The target is bacterial thioredoxin: MSNEKIININMENFETEILSYNGAVMVDFWADWCGPCKSLAPTIDQIALELGNDMKVCKINVDENQSLAQQFRVMSIPTVVFFKNGEAVNRFVGVREKSEYLDTMKNL

The starting antibody Fv, numbered sequentially along each chain: VH: QVQLVQSGAEVKKPGASVKVSCKAFGYIFTISRIHWVRQAPGQGLEWVGWIVLHLGRTRYAQKFQGRVTMTRDTSISTAYMELSRLRSDDTAVYYCARNSILLGGYVLDYWGQGTMVTVSS VL: DIQMTQSPSSVSASVGDRVTIACQASQSIGSFLNWYQQRPGKAPQLLIYKASTLESGVPSRFSGSGSGTDFTLTINSLQPEDFATYYCQQGVSTPVTFGGGTKLEIK

A model of the two together, with the target as the first chain:
Amino acid sequence: MSNEKIININMENFETEILSYNGAVMVDFWADWCGPCKSLAPTIDQIALELGNDMKVCKINVDENQSLAQQFRVMSIPTVVFFKNGEAVNRFVGVREKSEYLDTMKNL
Amino acid sequence: QVQLVQSGAEVKKPGASVKVSCKAFGYIFTISRIHWVRQAPGQGLEWVGWIVLHLGRTRYAQKFQGRVTMTRDTSISTAYMELSRLRSDDTAVYYCARNSILLGGYVLDYWGQGTMVTVSS
Amino acid sequence: DIQMTQSPSSVSASVGDRVTIACQASQSIGSFLNWYQQRPGKAPQLLIYKASTLESGVPSRFSGSGSGTDFTLTINSLQPEDFATYYCQQGVSTPVTFGGGTKLEIK
């Protein structure tokens, strides 16, 4: 289920959508086989709708983007990495409460 | 397979400039910063500065401000550090080190072999 | 600027010993503390990042702990290849700063 505000990332758009973005981004690493990722997906959808338009929500499918997942050193999923002005500043490994994602994004 | 290869040793006179290169292999060059760190003989590690490779943005330690310039050429995956108005206390091994901008913080995970710069009158 | 103070400046130890190296930051750096090993004539190598995470390929006899201002590197059961100089480094802000180093020597 795609949310129009959620940007799907691959090697072709990664630099433009994440590295060159001047603002806050959260990036959800997931895969189809990941049960906890499916449990988190509705929460990610809600967050994308609740955040201001100047804040981005992105997803990276680790099966389709193994090189990117390796460069992020993502060792388990779900992992959510937070960016500010093109640089990673924090990450959550595993599922967290919705408010933790929102508070992190708003305080970036 | 990540590797940083630096240019060879340099001997310079006081007042001259030196430009050290750092060529990267085995990873996407633009997802990182390159830090430059020096080590005088028998001494500890001293940070010189960094460059964010996809943007070209730099930050220098205050003692080098005005004497150091860091640049890069993304087409050949190479970063450069130029230090001008050299003096004898600039004698050191100069290292480049990679810092992924994807991990958070300043983590220097791969280092070049070092370039000895000797400044003597 | 954040000052990093390492102690001791040198340690003599034997193969099989347990060694602990301390690192103190002049202000809180959270968990943004990295450890490096430098063998004579070689570049430093990352051992531990973010206080406690081992870099790939680093033996499990190395461990890191601490947060805020006080950090430790522990080497359990020293091996001959562990005799080197160890540096801590804060990775939270510029200027990036290193501890003064701890030289680990054969007893």

All structures and outcomes here are computed predictions about the binding interface, not measurements.

Q: How does heavy-chain R33H affect the binder compared with the incumbent, the starting design?

A: It probably underperforms by a wide margin. Heavy-chain R33, in CDR-H1, forms a salt bridge with target E87. Histidine is shorter and mostly uncharged, so it likely cannot keep that pairing, and no reliable binding pose emerges.

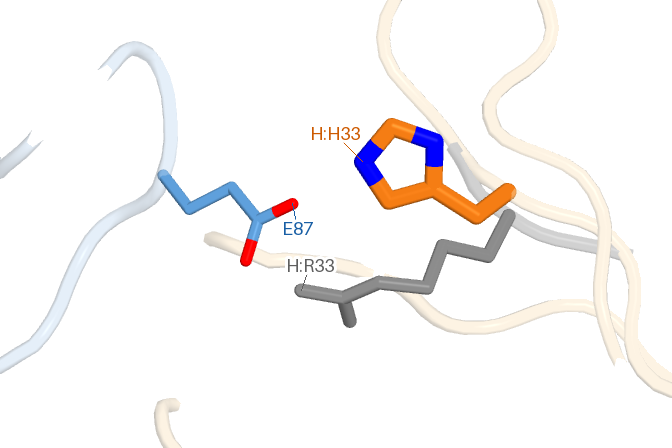
Heavy-chain R33H overlaid on the incumbent's pose, with the old side chain gray, the new one orange and target E87 blue. These views use one predicted model apiece and draw its polar contacts as dashes; the text counts only contacts that most of the models share.

Q: Weaker or stronger: the binder with heavy-chain L102I?

A: Much weaker, by prediction. Heavy-chain L102, in CDR-H3, nestles against target F14, Q71, F72 and F83, while its backbone hydrogen-bonds to target R91. The isoleucine design cannot be placed with confidence. Isoleucine is equally hydrophobic but branches nearer the backbone, which may spoil the fit to this aromatic patch.

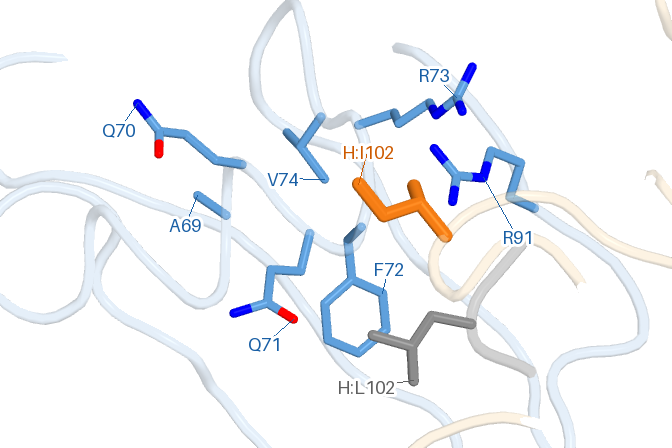
Heavy-chain L102I overlaid on the incumbent's pose, with target A69 through V74 and R91.

Q: How does the heavy-chain L102Q design fare against the incumbent?

A: It is predicted to fare far worse, with no dependable pose. Glutamine avoids the early branch but brings a polar amide to the target's phenylalanines, where it would likely shed water without finding good hydrogen-bond partners.

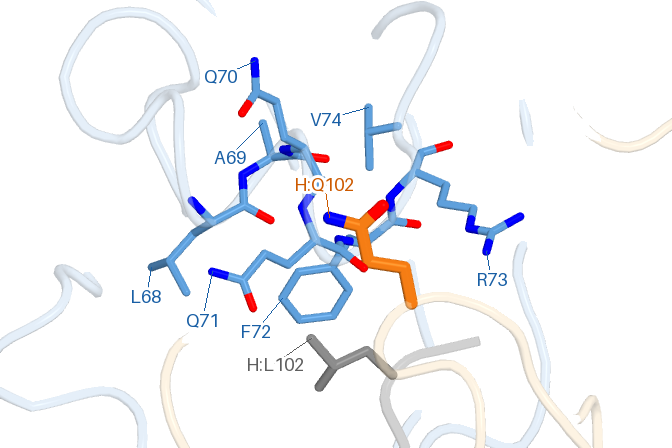
Heavy-chain L102Q overlaid on the incumbent's pose, with target L68 through V74.

Q: What effect does light-chain E55R have?

A: It probably falls far short of the incumbent. Light-chain E55, in CDR-L2, forms a salt bridge with target R73, as does heavy-chain D109. Reversing the charge presumably turns attraction into repulsion, especially with heavy-chain R98 already near that arginine. The modelled placement becomes uncertain.

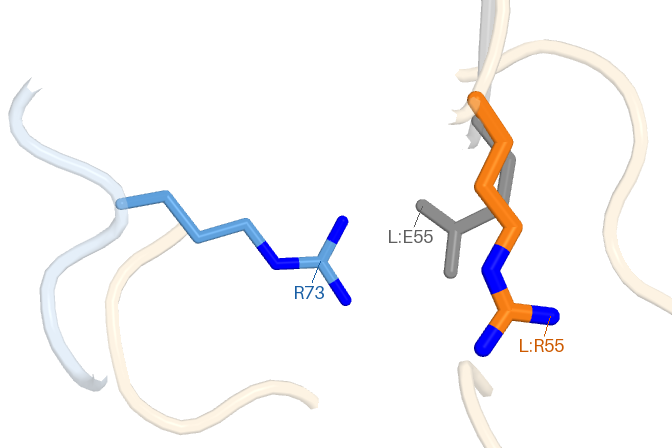
Light-chain E55R overlaid on the incumbent's pose, with target R73.

Q: Is binding weaker or stronger with heavy-chain G104P?

A: Stronger, as computed, and this design becomes the incumbent. The CDR-H3 glycine only grazes target A88, whereas proline rests against V89 and N90 on the same target strand. Its ring adds contact surface and may stiffen the loop. That apparently outweighs the packing lost between heavy-chain I101 and target L19, and between heavy-chain L103 and target F72.

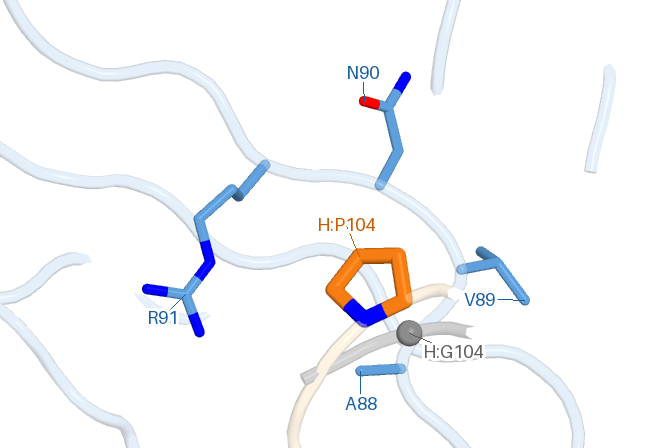
Heavy-chain G104P beside target A88, V89, N90 and R91.

Q: How does the incumbent fare with heavy-chain I28T added?

A: It is predicted to fare about equally, and the swap is not kept. In the incumbent, this CDR-H1 isoleucine merely brushes target M11 and Q71, and threonine makes no consistent contact. Such glancing contact seems to contribute little.

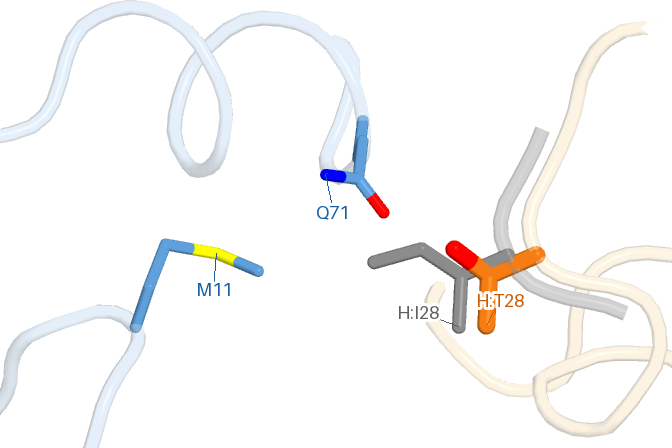
Heavy-chain I28T with target M11 and Q71.

Q: How does heavy-chain I101N affect the binder?

A: It probably underperforms the incumbent badly. Heavy-chain I101, in CDR-H3, lies against target E87 and makes a backbone-to-backbone hydrogen bond with target A88. Asparagine could in principle keep that bond, yet gives no trustworthy pose. Isoleucine's hydrophobic, branched side chain may help hold the backbone against the target strand.

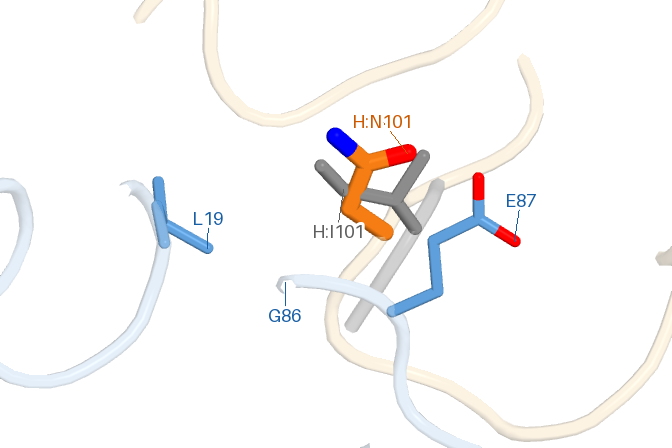
Heavy-chain I101N with target L19, G86 and E87.

Q: Weaker or stronger: the binder with heavy-chain R33Y?

A: Far weaker in the prediction, which settles on no clear pose. Tyrosine offers bulk and a hydroxyl but cannot form arginine's salt bridge with target E87. Together with the histidine result, this suggests a ring is no substitute for a long, positive side chain.

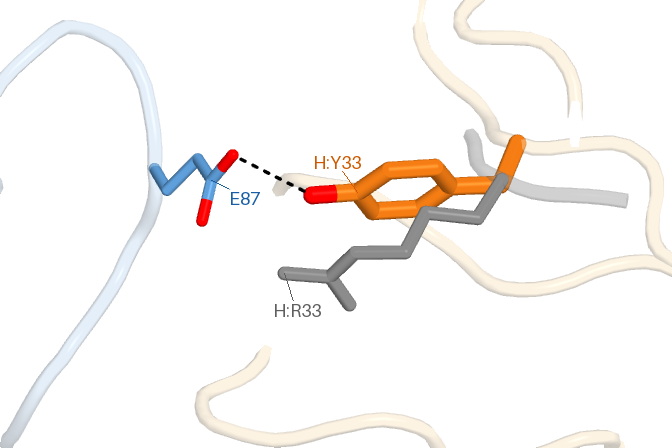
Heavy-chain R33Y with target E87.

Q: How does the heavy-chain L103I design compare with the incumbent?

A: It is expected to fare much worse. Heavy-chain L103, in CDR-H3, leans on target R73, and with isoleucine the pose is unresolved. Size and hydrophobicity hardly change, so the packing or the loop's conformation may depend on leucine's particular shape.

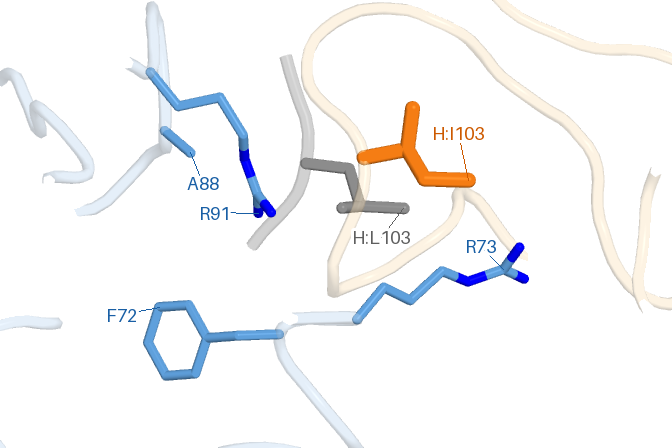
Heavy-chain L103I overlaid on the incumbent's pose, with target F72, R73, A88 and R91.

Q: What does light-chain E55Y do to the binder?

A: It probably leaves it far behind the incumbent, and no convincing pose is found. Tyrosine removes the charge that pairs with target R73 without adding a repelling one. Avoiding repulsion thus seems insufficient, and the salt bridge itself likely matters.

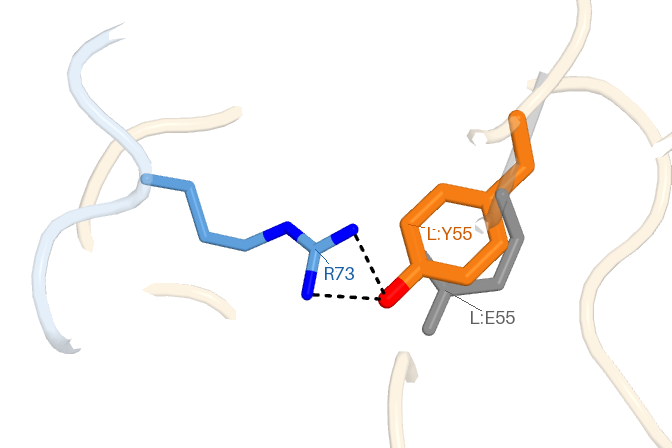
Light-chain E55Y with target R73.

Q: Does heavy-chain L102M make binding weaker or stronger?

A: Much weaker, by prediction. In the incumbent, the leucine sits against target Q71, F72 and F83, while the methionine design has no reliable placement. Methionine is hydrophobic too, but longer, unbranched and more flexible. With isoleucine and glutamine also doing poorly, this patch appears to select for leucine's shape as well as its nonpolar character.

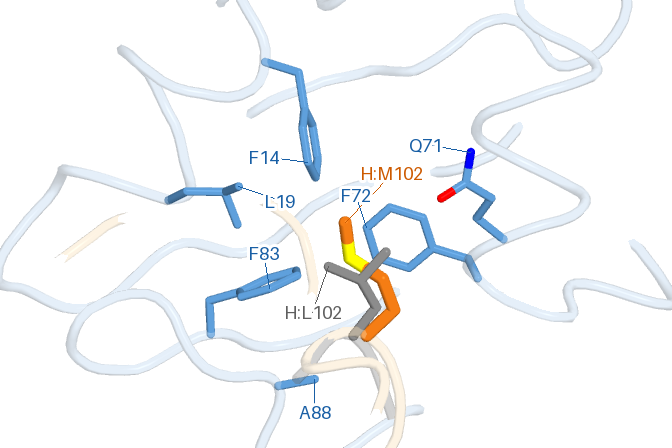
Heavy-chain L102M with target F14, L19, Q71, F72, F83 and A88.

Q: How does the heavy-chain V52N design fare against the incumbent?

A: It is predicted to fare better, so the swap joins heavy-chain G104P in the incumbent. Valine at this CDR-H2 position scarcely reaches target E87, while asparagine hydrogen-bonds to it. An amide plausibly suits a carboxylate better than methyl groups do. Nearby, heavy-chain H54 gains packing against target E15.

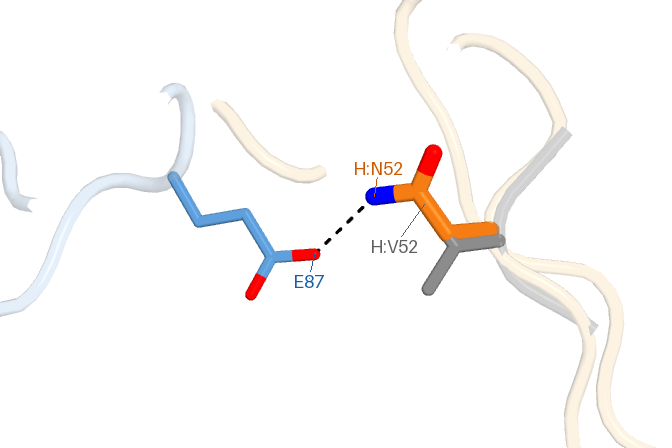
Heavy-chain V52N with target E87.

Q: How does heavy-chain N52T affect the binder?

A: It probably underperforms the incumbent, and asparagine stays. The hydrogen bond to target E87 gives way to a faint contact. Threonine can also donate a hydrogen bond, but its hydroxyl sits closer to the backbone and likely falls short, so reach seems to matter along with polarity.

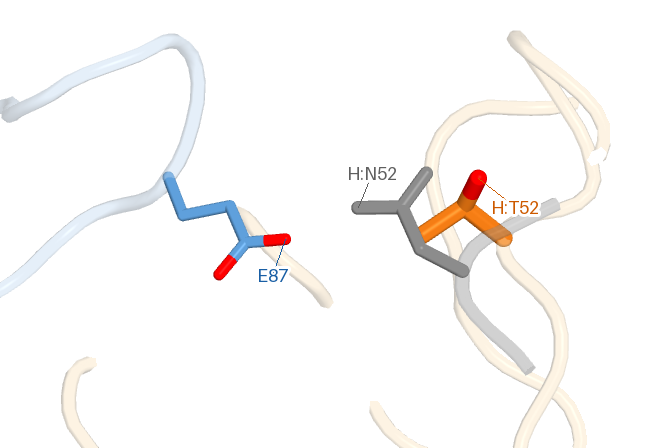
Heavy-chain N52T with target E87.

Q: Weaker or stronger: the binder with heavy-chain I31Y?

A: Stronger, as modelled, and the swap is carried into the incumbent. Isoleucine at this CDR-H1 position only skims target F14, L19 and Q71. Tyrosine presses against these helix residues and against target E15, to which it also hydrogen-bonds. Its broad ring likely fills space that isoleucine leaves open, while its hydroxyl suits the carboxylate. These gains apparently outweigh the loss of packing between heavy-chain H54 and target E15.

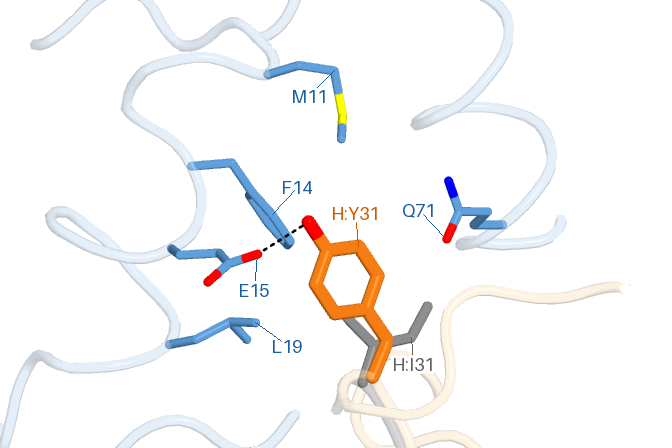
Heavy-chain I31Y with target M11, F14, E15, L19 and Q71.

Q: How does the incumbent fare with heavy-chain L103R added?

A: It is expected to fare far worse. Arginine lies against target R73 as leucine does, but sets one positive charge beside another. Heavy-chain H54 regains its packing with target E15 without rescuing the design. Repulsion likely contributes, though the isoleucine result suggests that losing leucine's shape is costly in itself.

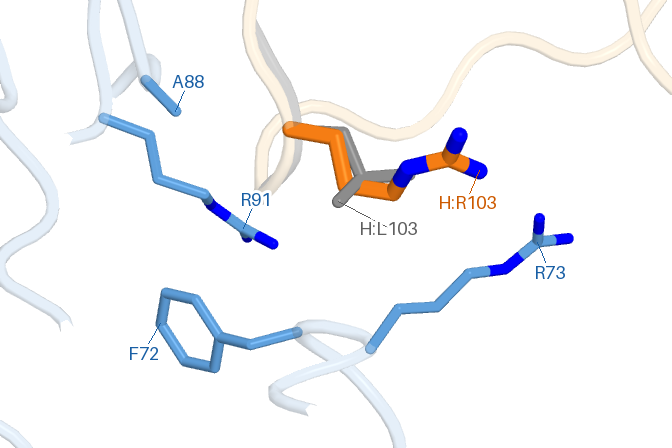
Heavy-chain L103R with target F72, R73, A88 and R91.

Q: What effect does heavy-chain R33Q have?

A: It probably trails the incumbent by a long way, and its pose is uncertain. Glutamine is polar and flexible, but it is neutral and shorter than arginine, so it cannot form the salt bridge with target E87. That charge pair seems necessary even with heavy-chain N52 available as another partner for the glutamate.

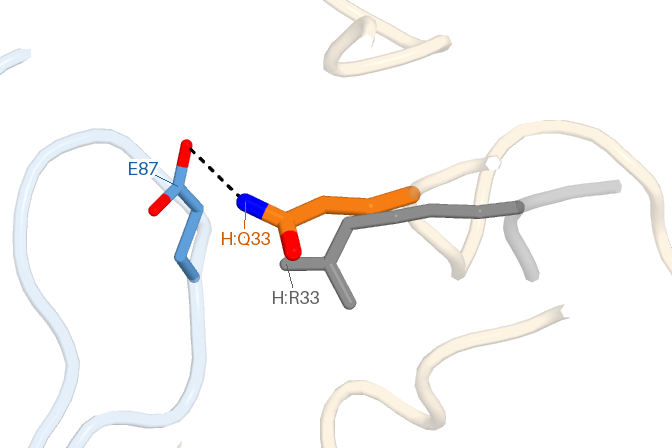
Heavy-chain R33Q with target E87.

Q: Is binding weaker or stronger with heavy-chain N52Y?

A: Far weaker, as computed. Asparagine's hydrogen bond to target E87 is lost, and tyrosine instead rests against that residue and hydrogen-bonds to the backbone of target G86. Heavy-chain I101 also loses its packing with target E87, perhaps crowded by the ring. As with threonine, giving up the direct bond to the glutamate appears costly.

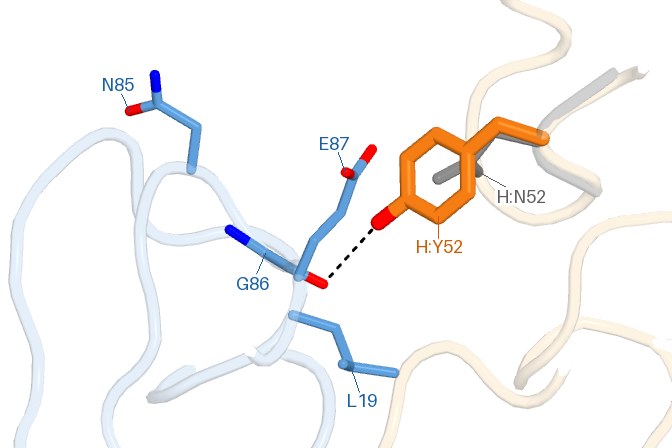
Heavy-chain N52Y with target L19, N85, G86 and E87.

The best design overall carries heavy-chain I31Y + V52N + G104P and is predicted to do far better than the start, with a confidently modelled interface.

Its sequence: VH: QVQLVQSGAEVKKPGASVKVSCKAFGYIFTYSRIHWVRQAPGQGLEWVGWINLHLGRTRYAQKFQGRVTMTRDTSISTAYMELSRLRSDDTAVYYCARNSILLPGYVLDYWGQGTMVTVSS VL: DIQMTQSPSSVSASVGDRVTIACQASQSIGSFLNWYQQRPGKAPQLLIYKASTLESGVPSRFSGSGSGTDFTLTINSLQPEDFATYYCQQGVSTPVTFGGGTKLEIK

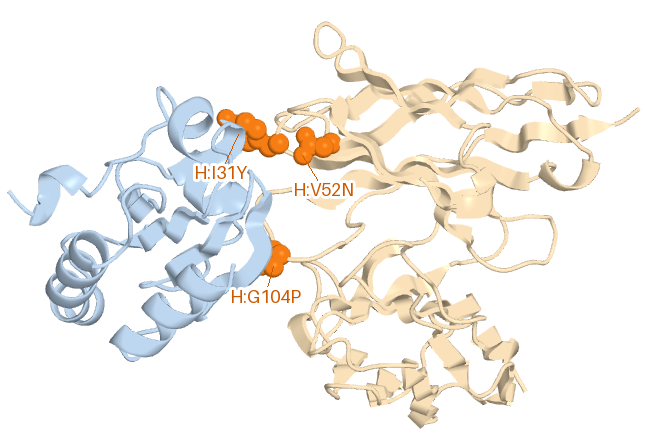
The whole final complex, with the target pale blue, the binder pale orange and the side chains that differ from the start as orange spheres.

Against this target, the predictions favor a closely fitted, hydrophobic CDR-H3 flanked by complementary charges. Heavy-chain L102 covers the patch formed by target F14, Q71, F72 and F83, and heavy-chain L103 leans on target R73. Heavy-chain I101 and P104 lie along the target strand from E87 to N90. Target E87 is best served by a long, positive side chain at heavy-chain 33 and a compact amide at heavy-chain 52. Target R73 calls for an acid at light-chain 55, alongside the unvaried heavy-chain D109. At heavy-chain 31, the predictions prefer a large ring that can also hydrogen-bond to target E15, while heavy-chain 28 accepts isoleucine or threonine about equally. They argue against removing the charges at heavy-chain 33 or light-chain 55, adding positive charge near target R73, making heavy-chain 101 polar, giving up the hydrogen bond from heavy-chain 52 to target E87, or replacing the leucines at heavy-chain 102 and 103, even with similar hydrophobic residues.